# Side-chain replacements in a minibinder against Desmospora DinB

The target was the putative damage-inducible protein DinB from Desmospora.

Target sequence: MFDLVNPKLPERLSVPFALIENAYTRLTRLVHDMSQEEIDYLGPAGNVNSTATLIQHLAFTDLEYLHCIKGEAIPEALMAEYGPDRTEDERLPVVKGQQVDQLLASYRRVIDLIEDYLQTCTDEDATATVTVPWWPESASVRYVLWHMAGHSMFHQGQIRRLREWYAQEHRS

Starting binder sequence: MIRIDVTKRHYHVFFYNEDGTNKLAFLTHKRAETNDNLELNKELAVDFYREVFGGEGEVEVEVVYR

Folding the sequences together gives this model.
Amino acid sequence: MFDLVNPKLPERLSVPFALIENAYTRLTRLVHDMSQEEIDYLGPAGNVNSTATLIQHLAFTDLEYLHCIKGEAIPEALMAEYGPDRTEDERLPVVKGQQVDQLLASYRRVIDLIEDYLQTCTDEDATATVTVPWWPESASVRYVLWHMAGHSMFHQGQIRRLREWYAQEHRS
Amino acid sequence: MIRIDVTKRHYHVFFYNEDGTNKLAFLTHKRAETNDNLELNKELAVDFYREVFGGEGEVEVEVVYR
Repeated sequence: MFDLVNPKLPERLSVPFALIENAYTRLTRLVHDMSQEEIDYLGPAGNVNSTATLIQHLAFTDLEYLHCIKGEAIPEALMAEYGPDRTEDERLPVVKGQQVDQLLASYRRVIDLIEDYLQTCTDEDATATVTVPWWPESASVRYVLWHMAGHSMFHQGQIRRLREWYAQEHRS
Repeated sequence: MIRIDVTKRHYHVFFYNEDGTNKLAFLTHKRAETNDNLELNKELAVDFYREVFGGEGEVEVEVVYR
């Protein structure tokens, strides 16, 4: 039976976190067999975010949302490893030359940080209010967790398009 | 039902239930995440709707500038 549960977590946090893990599993299946050339591919005109850049972006934004939930600034060491969110020209920082396994492991570490924090929470925390500074209104903790999963699924649509374009250009 | 609110820096994508209530929403940075490409954002929203919510048939996307 398919089910979305994590027995380490409070019941009300278990399902939304399981969605994040499911999105990560789907991302892994989508990208695990990509060559370095495909993971770094910038689209047919060379001007779109690569799969590598998008994976790093997902890791950073999940880290950012975790710290909104905690009500804390991102620690300097984590900001140095995962950030910044954008360059001066408002582009995602380019990631190139990192192996897919390294990118996935780096993202897994952020997901582990989220799980670790949620293990300290209670069911009552699931509906606590979070202020996300760039959002038009506040949200519950569990809604922010869902947003992380949905954000990953949305960018996986971009990755599928990159894969399709890459295959067309490398047809043998 | 999909609505995309276009602001200075973001696309704000809303997904609605049949009764008109908001099902879910999320934000993306226009330039950084989608290269200022509204048409791509529409396509990704429709793909998301169909894959995640199991939606079928014609999917209407409303664009609103804020």

All structures and binding outcomes described here were computed, not measured.

## R31D

Binder loop residue Arg31 hydrogen-bonded to the backbone of target Asp89, near the like-charged target Arg91. With aspartate there, the variant ranked far worse than the starting baseline. It could not be placed reliably on DinB. The acid may have been repelled by target Asp89 and Glu90.

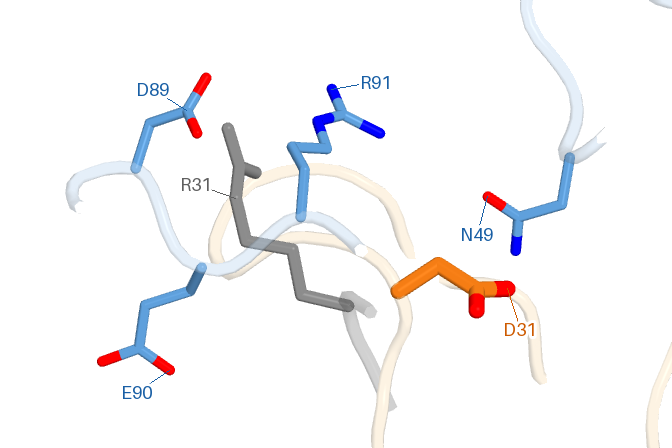
R31D overlaid on the baseline pose near target Asp89, Glu90 and Arg91, with the old side chain gray, the new one orange and target residues blue. Only one of the repeated predictions is pictured each time, with dashes for its possible hydrogen bonds; the description keeps to bonds found in a majority of the models.

## L24Y/E33F/E51F

Binder Leu24 lay against target Tyr143 and Trp146, Glu33 hydrogen-bonded to target His57, and Glu51 paired with target Arg26. Making all three aromatic was predicted to weaken binding. Tyr24 added a hydrogen bond to target His147, but Phe33 lost those to target Asn49 and His57, and Phe51 lost the salt bridge. The polar losses plausibly outweighed the gain.

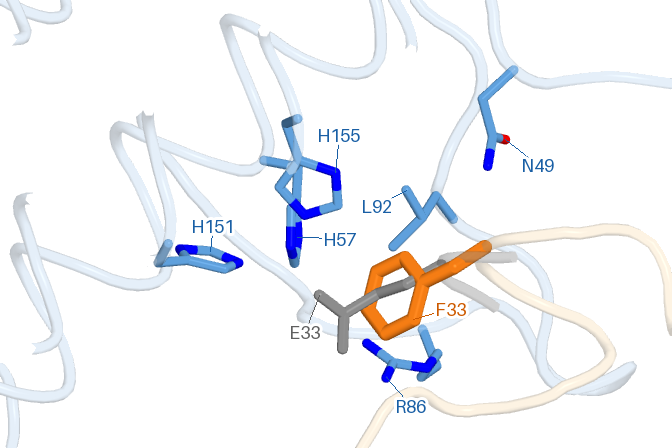
E33F near target Asn49, His57, Leu92 and His155.

## E33K/L40I/L44R

Binder Glu33 sat against target His57 and His155. In the binder's helix, Leu40 grazed target Arg161 and Leu44 met target Phe154, Gly157 and Gln158. Computed binding fell sharply with these replacements, and no dependable complex emerged. Positive charge may suit neither patch, although the individual effects were not separated.

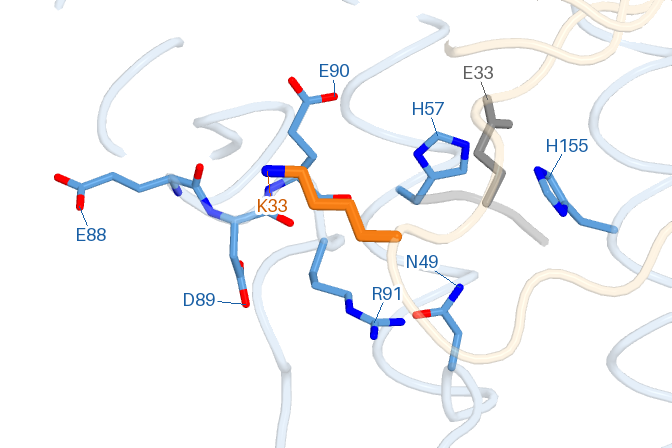
E33K overlaid on the baseline pose near target His57 and His155.

## L44F

Binder Leu44, resting against target Phe154, Gly157 and Gln158, became phenylalanine. This variant ranked far worse and had no credible binding geometry. Like arginine, the ring may have been too large for the space against the target helix.

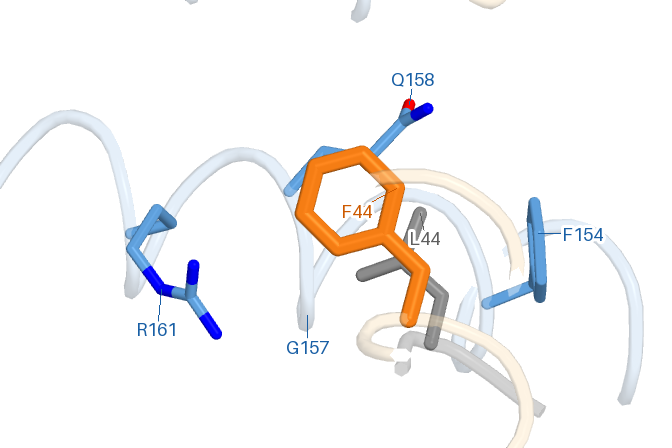
L44F beside target Phe154, Gly157, Gln158 and Arg161.

## N35H

Histidine replaced binder Asn35, a loop residue hydrogen-bonded to target Arg91. Predicted binding was weaker. His35 touched target Val48 instead, apparently a poor exchange for the polar bond.

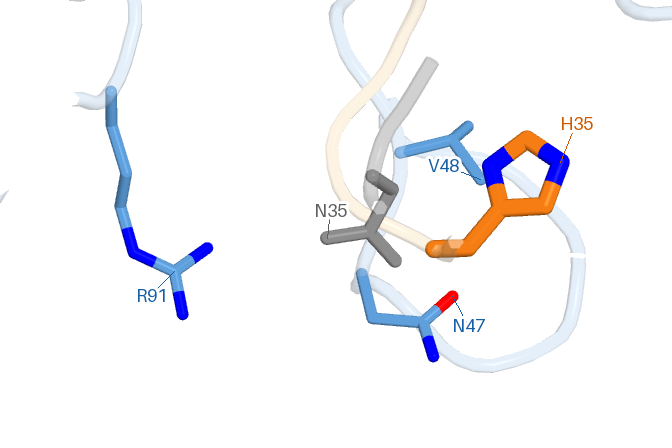
N35H near target Asn47, Val48 and Arg91.

## E33N

Binder Glu33 bonded to target His57 through its side chain and to target Asn49 and Gln158 through its backbone. Replacement by asparagine was expected to hurt. Only the Gln158 bond survived, suggesting that the shorter, neutral residue could not reach the target's histidines.

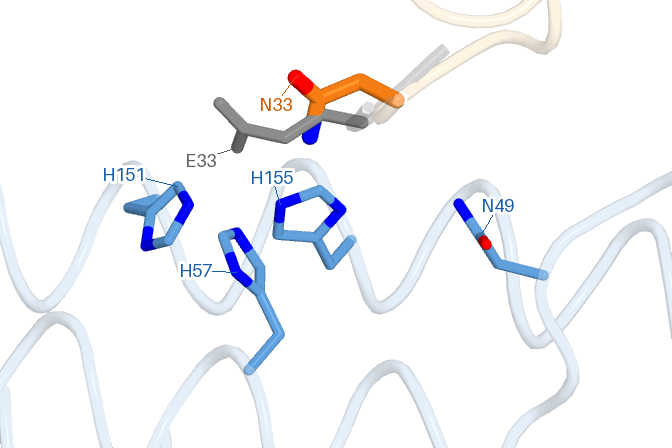
E33N near target Asn49, His57, His151 and His155.

## N35R

Binder Asn35, the hydrogen-bond partner of target Arg91, became arginine. Computed binding dropped steeply, and the binder's placement became uncertain. Repulsion between the arginines may have compounded the loss of the small amide.

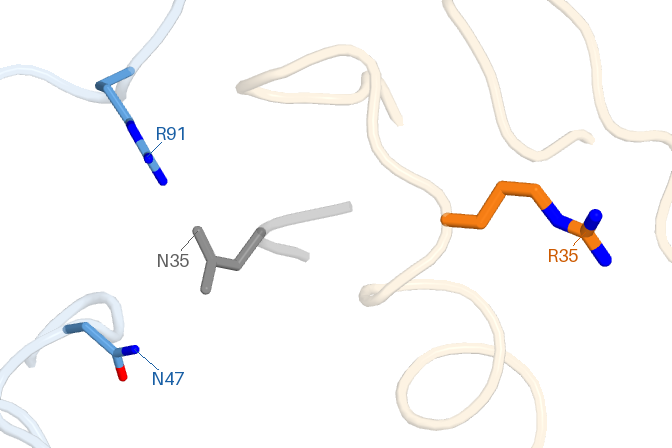
N35R overlaid on the baseline pose near target Asn47 and Arg91.

## V59I

Isoleucine replaced binder Val59, a loop residue without persistent target contact. The variant ranked far better and became the baseline.

Ile59 made no persistent contact either, but the binder shifted. Its His10 and Phe14 met target Trp134 and Pro136, and its Lys23 formed a salt bridge with target Glu137. Binder Leu24 left target Tyr143 and Trp146, while binder Phe26 moved from target His147 to the Trp135–Glu137 loop. Binder Glu33 now hydrogen-bonded to target His151 and His155 as well as His57. This arrangement probably underlay the gain, but the contacts did not explain how an extra methyl group produced it.

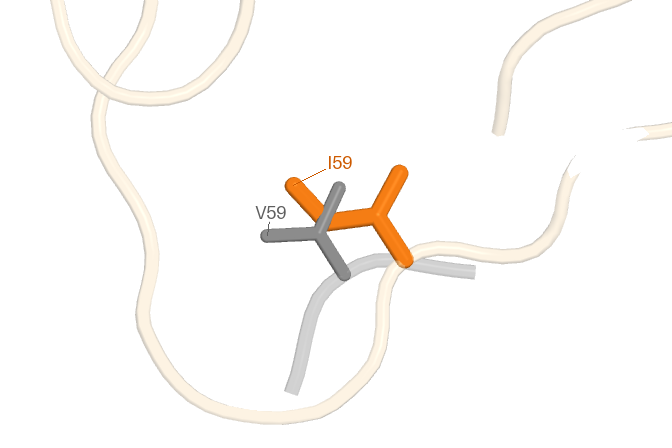
V59I, with no target residue close enough to be drawn.

## A32Y/N41Y/A45I

Binder Ala32 nestled against target Arg91 and Leu92, while Asn41 and Ala45 in the binder's helix skimmed target Phe154. Enlarging all three was predicted to weaken binding greatly. Tyr32 reached target His57 and Arg86, and Tyr41 and Ile45 engaged Phe154, but the binder moved and lost its new contacts with target Trp134, Pro136 and Glu137. The combined bulk may have displaced it.

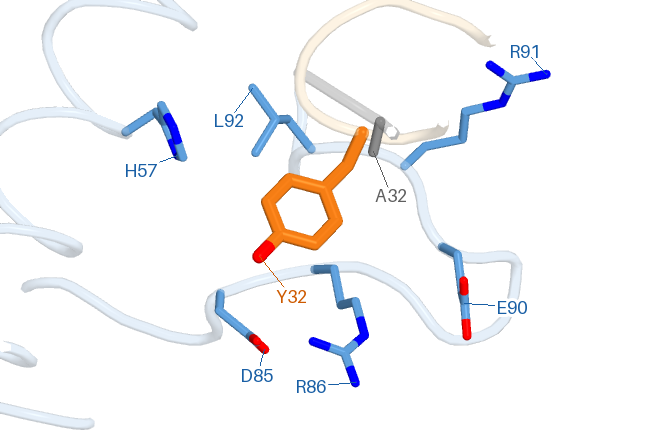
A32Y among target His57, Arg86, Arg91 and Leu92.

## N41H

Binder Asn41, at the fringe of target Phe154, became histidine. The variant ranked far worse. His41 leaned on Phe154, but the binder shifted and its His10 and Phe14 left target Trp134 and Pro136. The local gain seemingly came at the expense of that loop.

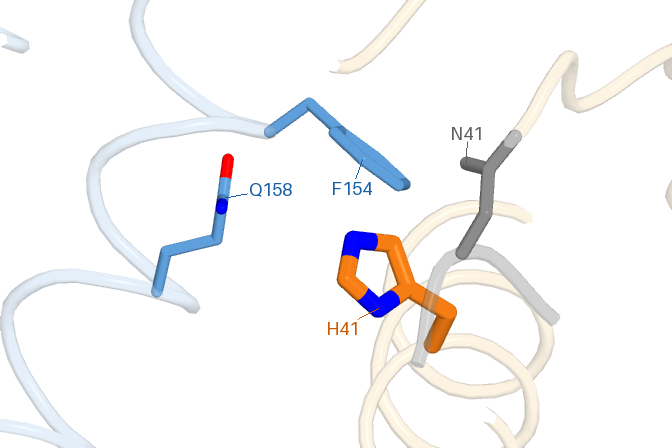
N41H beside target Phe154 and Gln158.

## E33Q

Glutamine replaced binder Glu33, which hydrogen-bonded to target His57, His151 and His155. Predicted binding was much weaker. In a shifted complex, Gln33 kept only its backbone bond to target Asn49. Because the two side chains are almost the same size, the result pointed to a need for the carboxylate, which is charged and accepts hydrogen bonds at both oxygens.

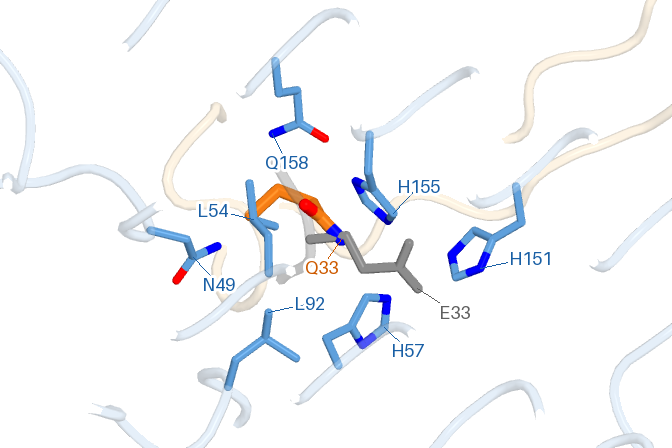
E33Q near target Asn49, His57, His151 and His155.

## F26Y/E33L/D47E

Binder Phe26 lay against target Trp135, Pro136, Glu137 and Tyr143, Glu33 held the target's histidines, and Asp47 paired with target Arg161. Computed binding went far down with these replacements. The binder moved, and none of the new residues held a lasting contact. Losing the carboxylate at position 33 was a plausible cause, though it was not isolated here.

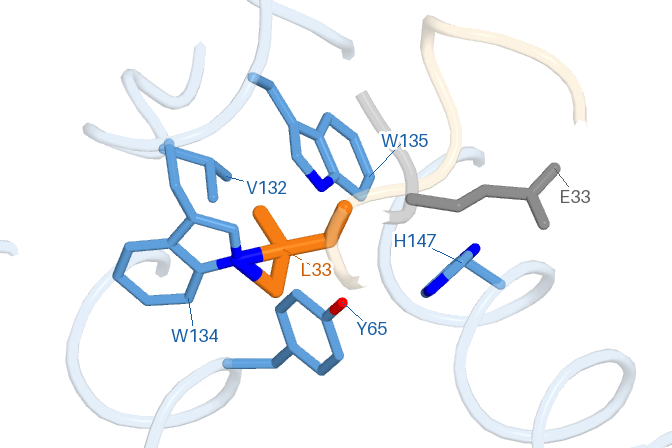
E33L, with the baseline binder overlaid on the new pose, near target Tyr65, Trp134, Trp135 and His147.

## H10Y/H29F/N41L

Binder His10 touched target Trp134, while binder His29 and, marginally, Asn41 touched target Phe154. Replacing them left the ranking about the same, and the baseline was retained. Tyr10 stayed on Trp134, Phe29 additionally reached target His151, and binder Leu41 and Ala45 engaged Phe154. The extra hydrophobic contact appeared tolerable but brought no net advantage.

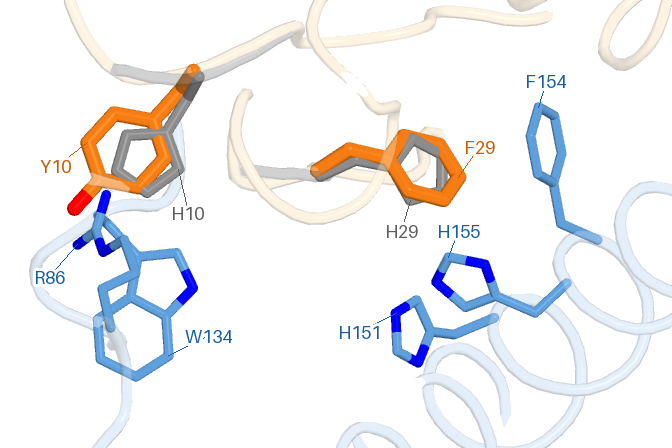
H29F and H10Y near target Trp134, His151 and Phe154.

## T34A

Alanine replaced binder Thr34, which only brushed target Asn49, Phe154 and Gln158. The change was expected to hurt severely. Contacts faded elsewhere, with binder Phe14, Phe26 and Leu44 losing target Pro136, Glu137 and Gly157, respectively. Threonine's branched, hydroxyl-bearing side chain may have shaped the binder loop carrying Glu33.

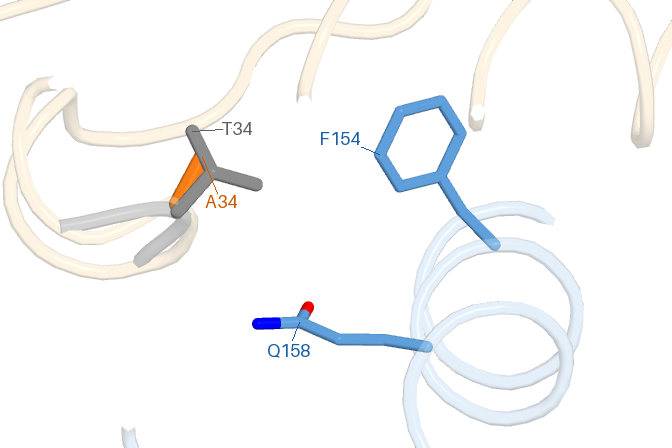
T34A beside target Phe154 and Gln158.

## E33I

Binder Glu33, bonded to the target's histidine cluster, became isoleucine. This variant ranked far worse. Ile33 kept a backbone bond to target Gln158 but settled against target Phe154, and the shifted binder lost contacts with target Trp134, Pro136 and Glu137. A hydrocarbon side chain presumably could not replace the polar anchor.

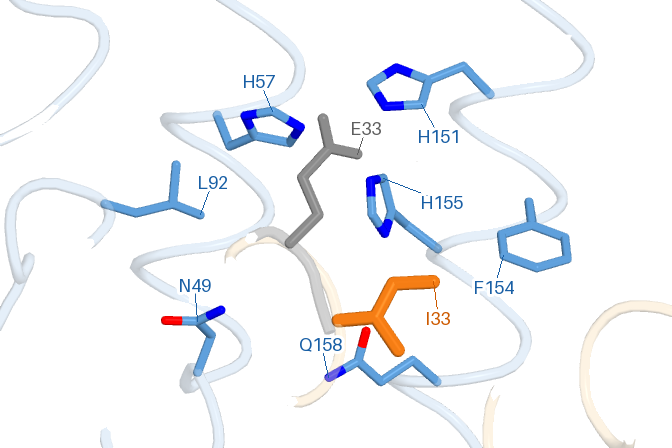
E33I near target His57, His151, Phe154 and His155.

## F26W/H29F/N41H

Binder Phe26 rested on the target's Trp135–Glu137 loop and Tyr143, while binder His29 and, faintly, Asn41 met target Phe154. Together the replacements were predicted to strengthen binding, and all three entered the baseline.

Trp26 kept the same partners, Phe29 spanned target His151 and Phe154, and His41 engaged Phe154. Binder Leu44 lost target Gly157, and binder Glu51 lost its salt bridge to target Arg26. The larger indole may have held the target loop well enough to accommodate His41, which alone had ranked far worse. However, no single replacement could be credited.

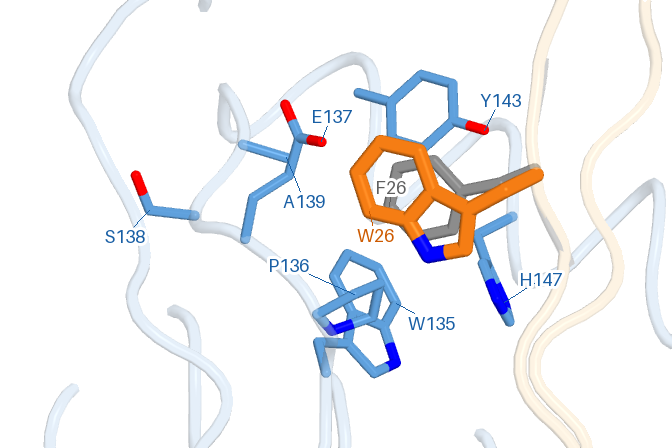
F26W against target Trp135, Pro136, Glu137 and Tyr143.

## K30S

Serine replaced binder Lys30, which formed salt bridges with target Glu64 and Asp85 and touched target Arg86. Predicted binding was essentially unchanged, so the baseline kept lysine. Ser30 retained only the Arg86 contact. The salt bridges may have done little more than repay the cost of stripping water from their charges.

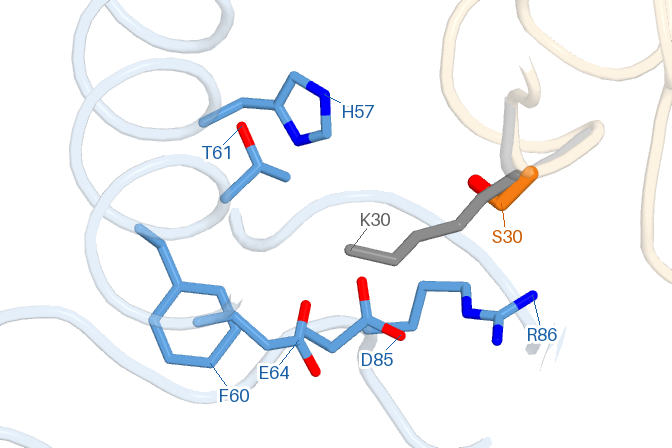
K30S near target Glu64, Asp85 and Arg86.

## F26W/H29F/N41H/V59I and what DinB wants from a binder

The best design carried these four replacements, ranked far better than the start and had a confidently predicted interface.

Final binder sequence: MIRIDVTKRHYHVFFYNEDGTNKLAWLTFKRAETNDNLELHKELAVDFYREVFGGEGEIEVEVVYR

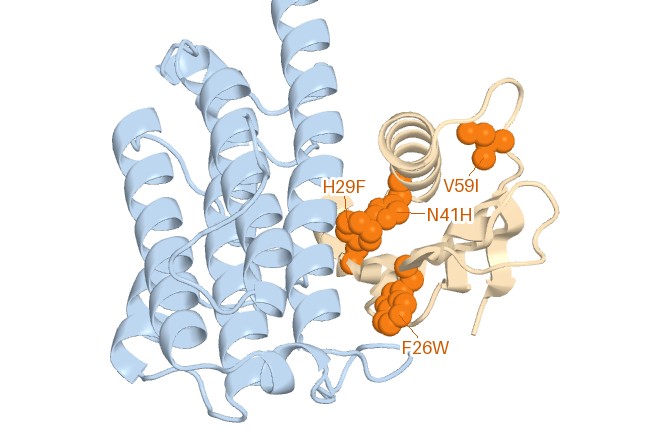
The final complex, with the target pale blue, the binder pale orange and side chains that differ from the start as orange spheres.

The predictions most consistently favored glutamate at binder position 33, facing target His57, His151 and His155. Every variant lacking it ranked worse, even with glutamine. In the same binder loop they favored Arg31 over aspartate, Thr34 over alanine, and Asn35 over histidine or arginine.

Around this polar anchor, they favored the combined rings of binder Trp26 on the target's Trp135–Glu137 loop and binder Phe29 and His41 on target Phe154, with leucine rather than a larger residue at position 44. Binder Leu27 and Phe48 covered target Trp146 and Phe154, while binder Glu43, Asp47 and Glu51 complemented target Arg160 and Arg161, though none of these was tested alone. Binder Lys30 appeared dispensable, whereas Ile59 was strongly favored despite lying outside the interface.

The predictions disfavored extra contact with target Phe154 when it cost the binder its hold on target Trp134 and Pro136.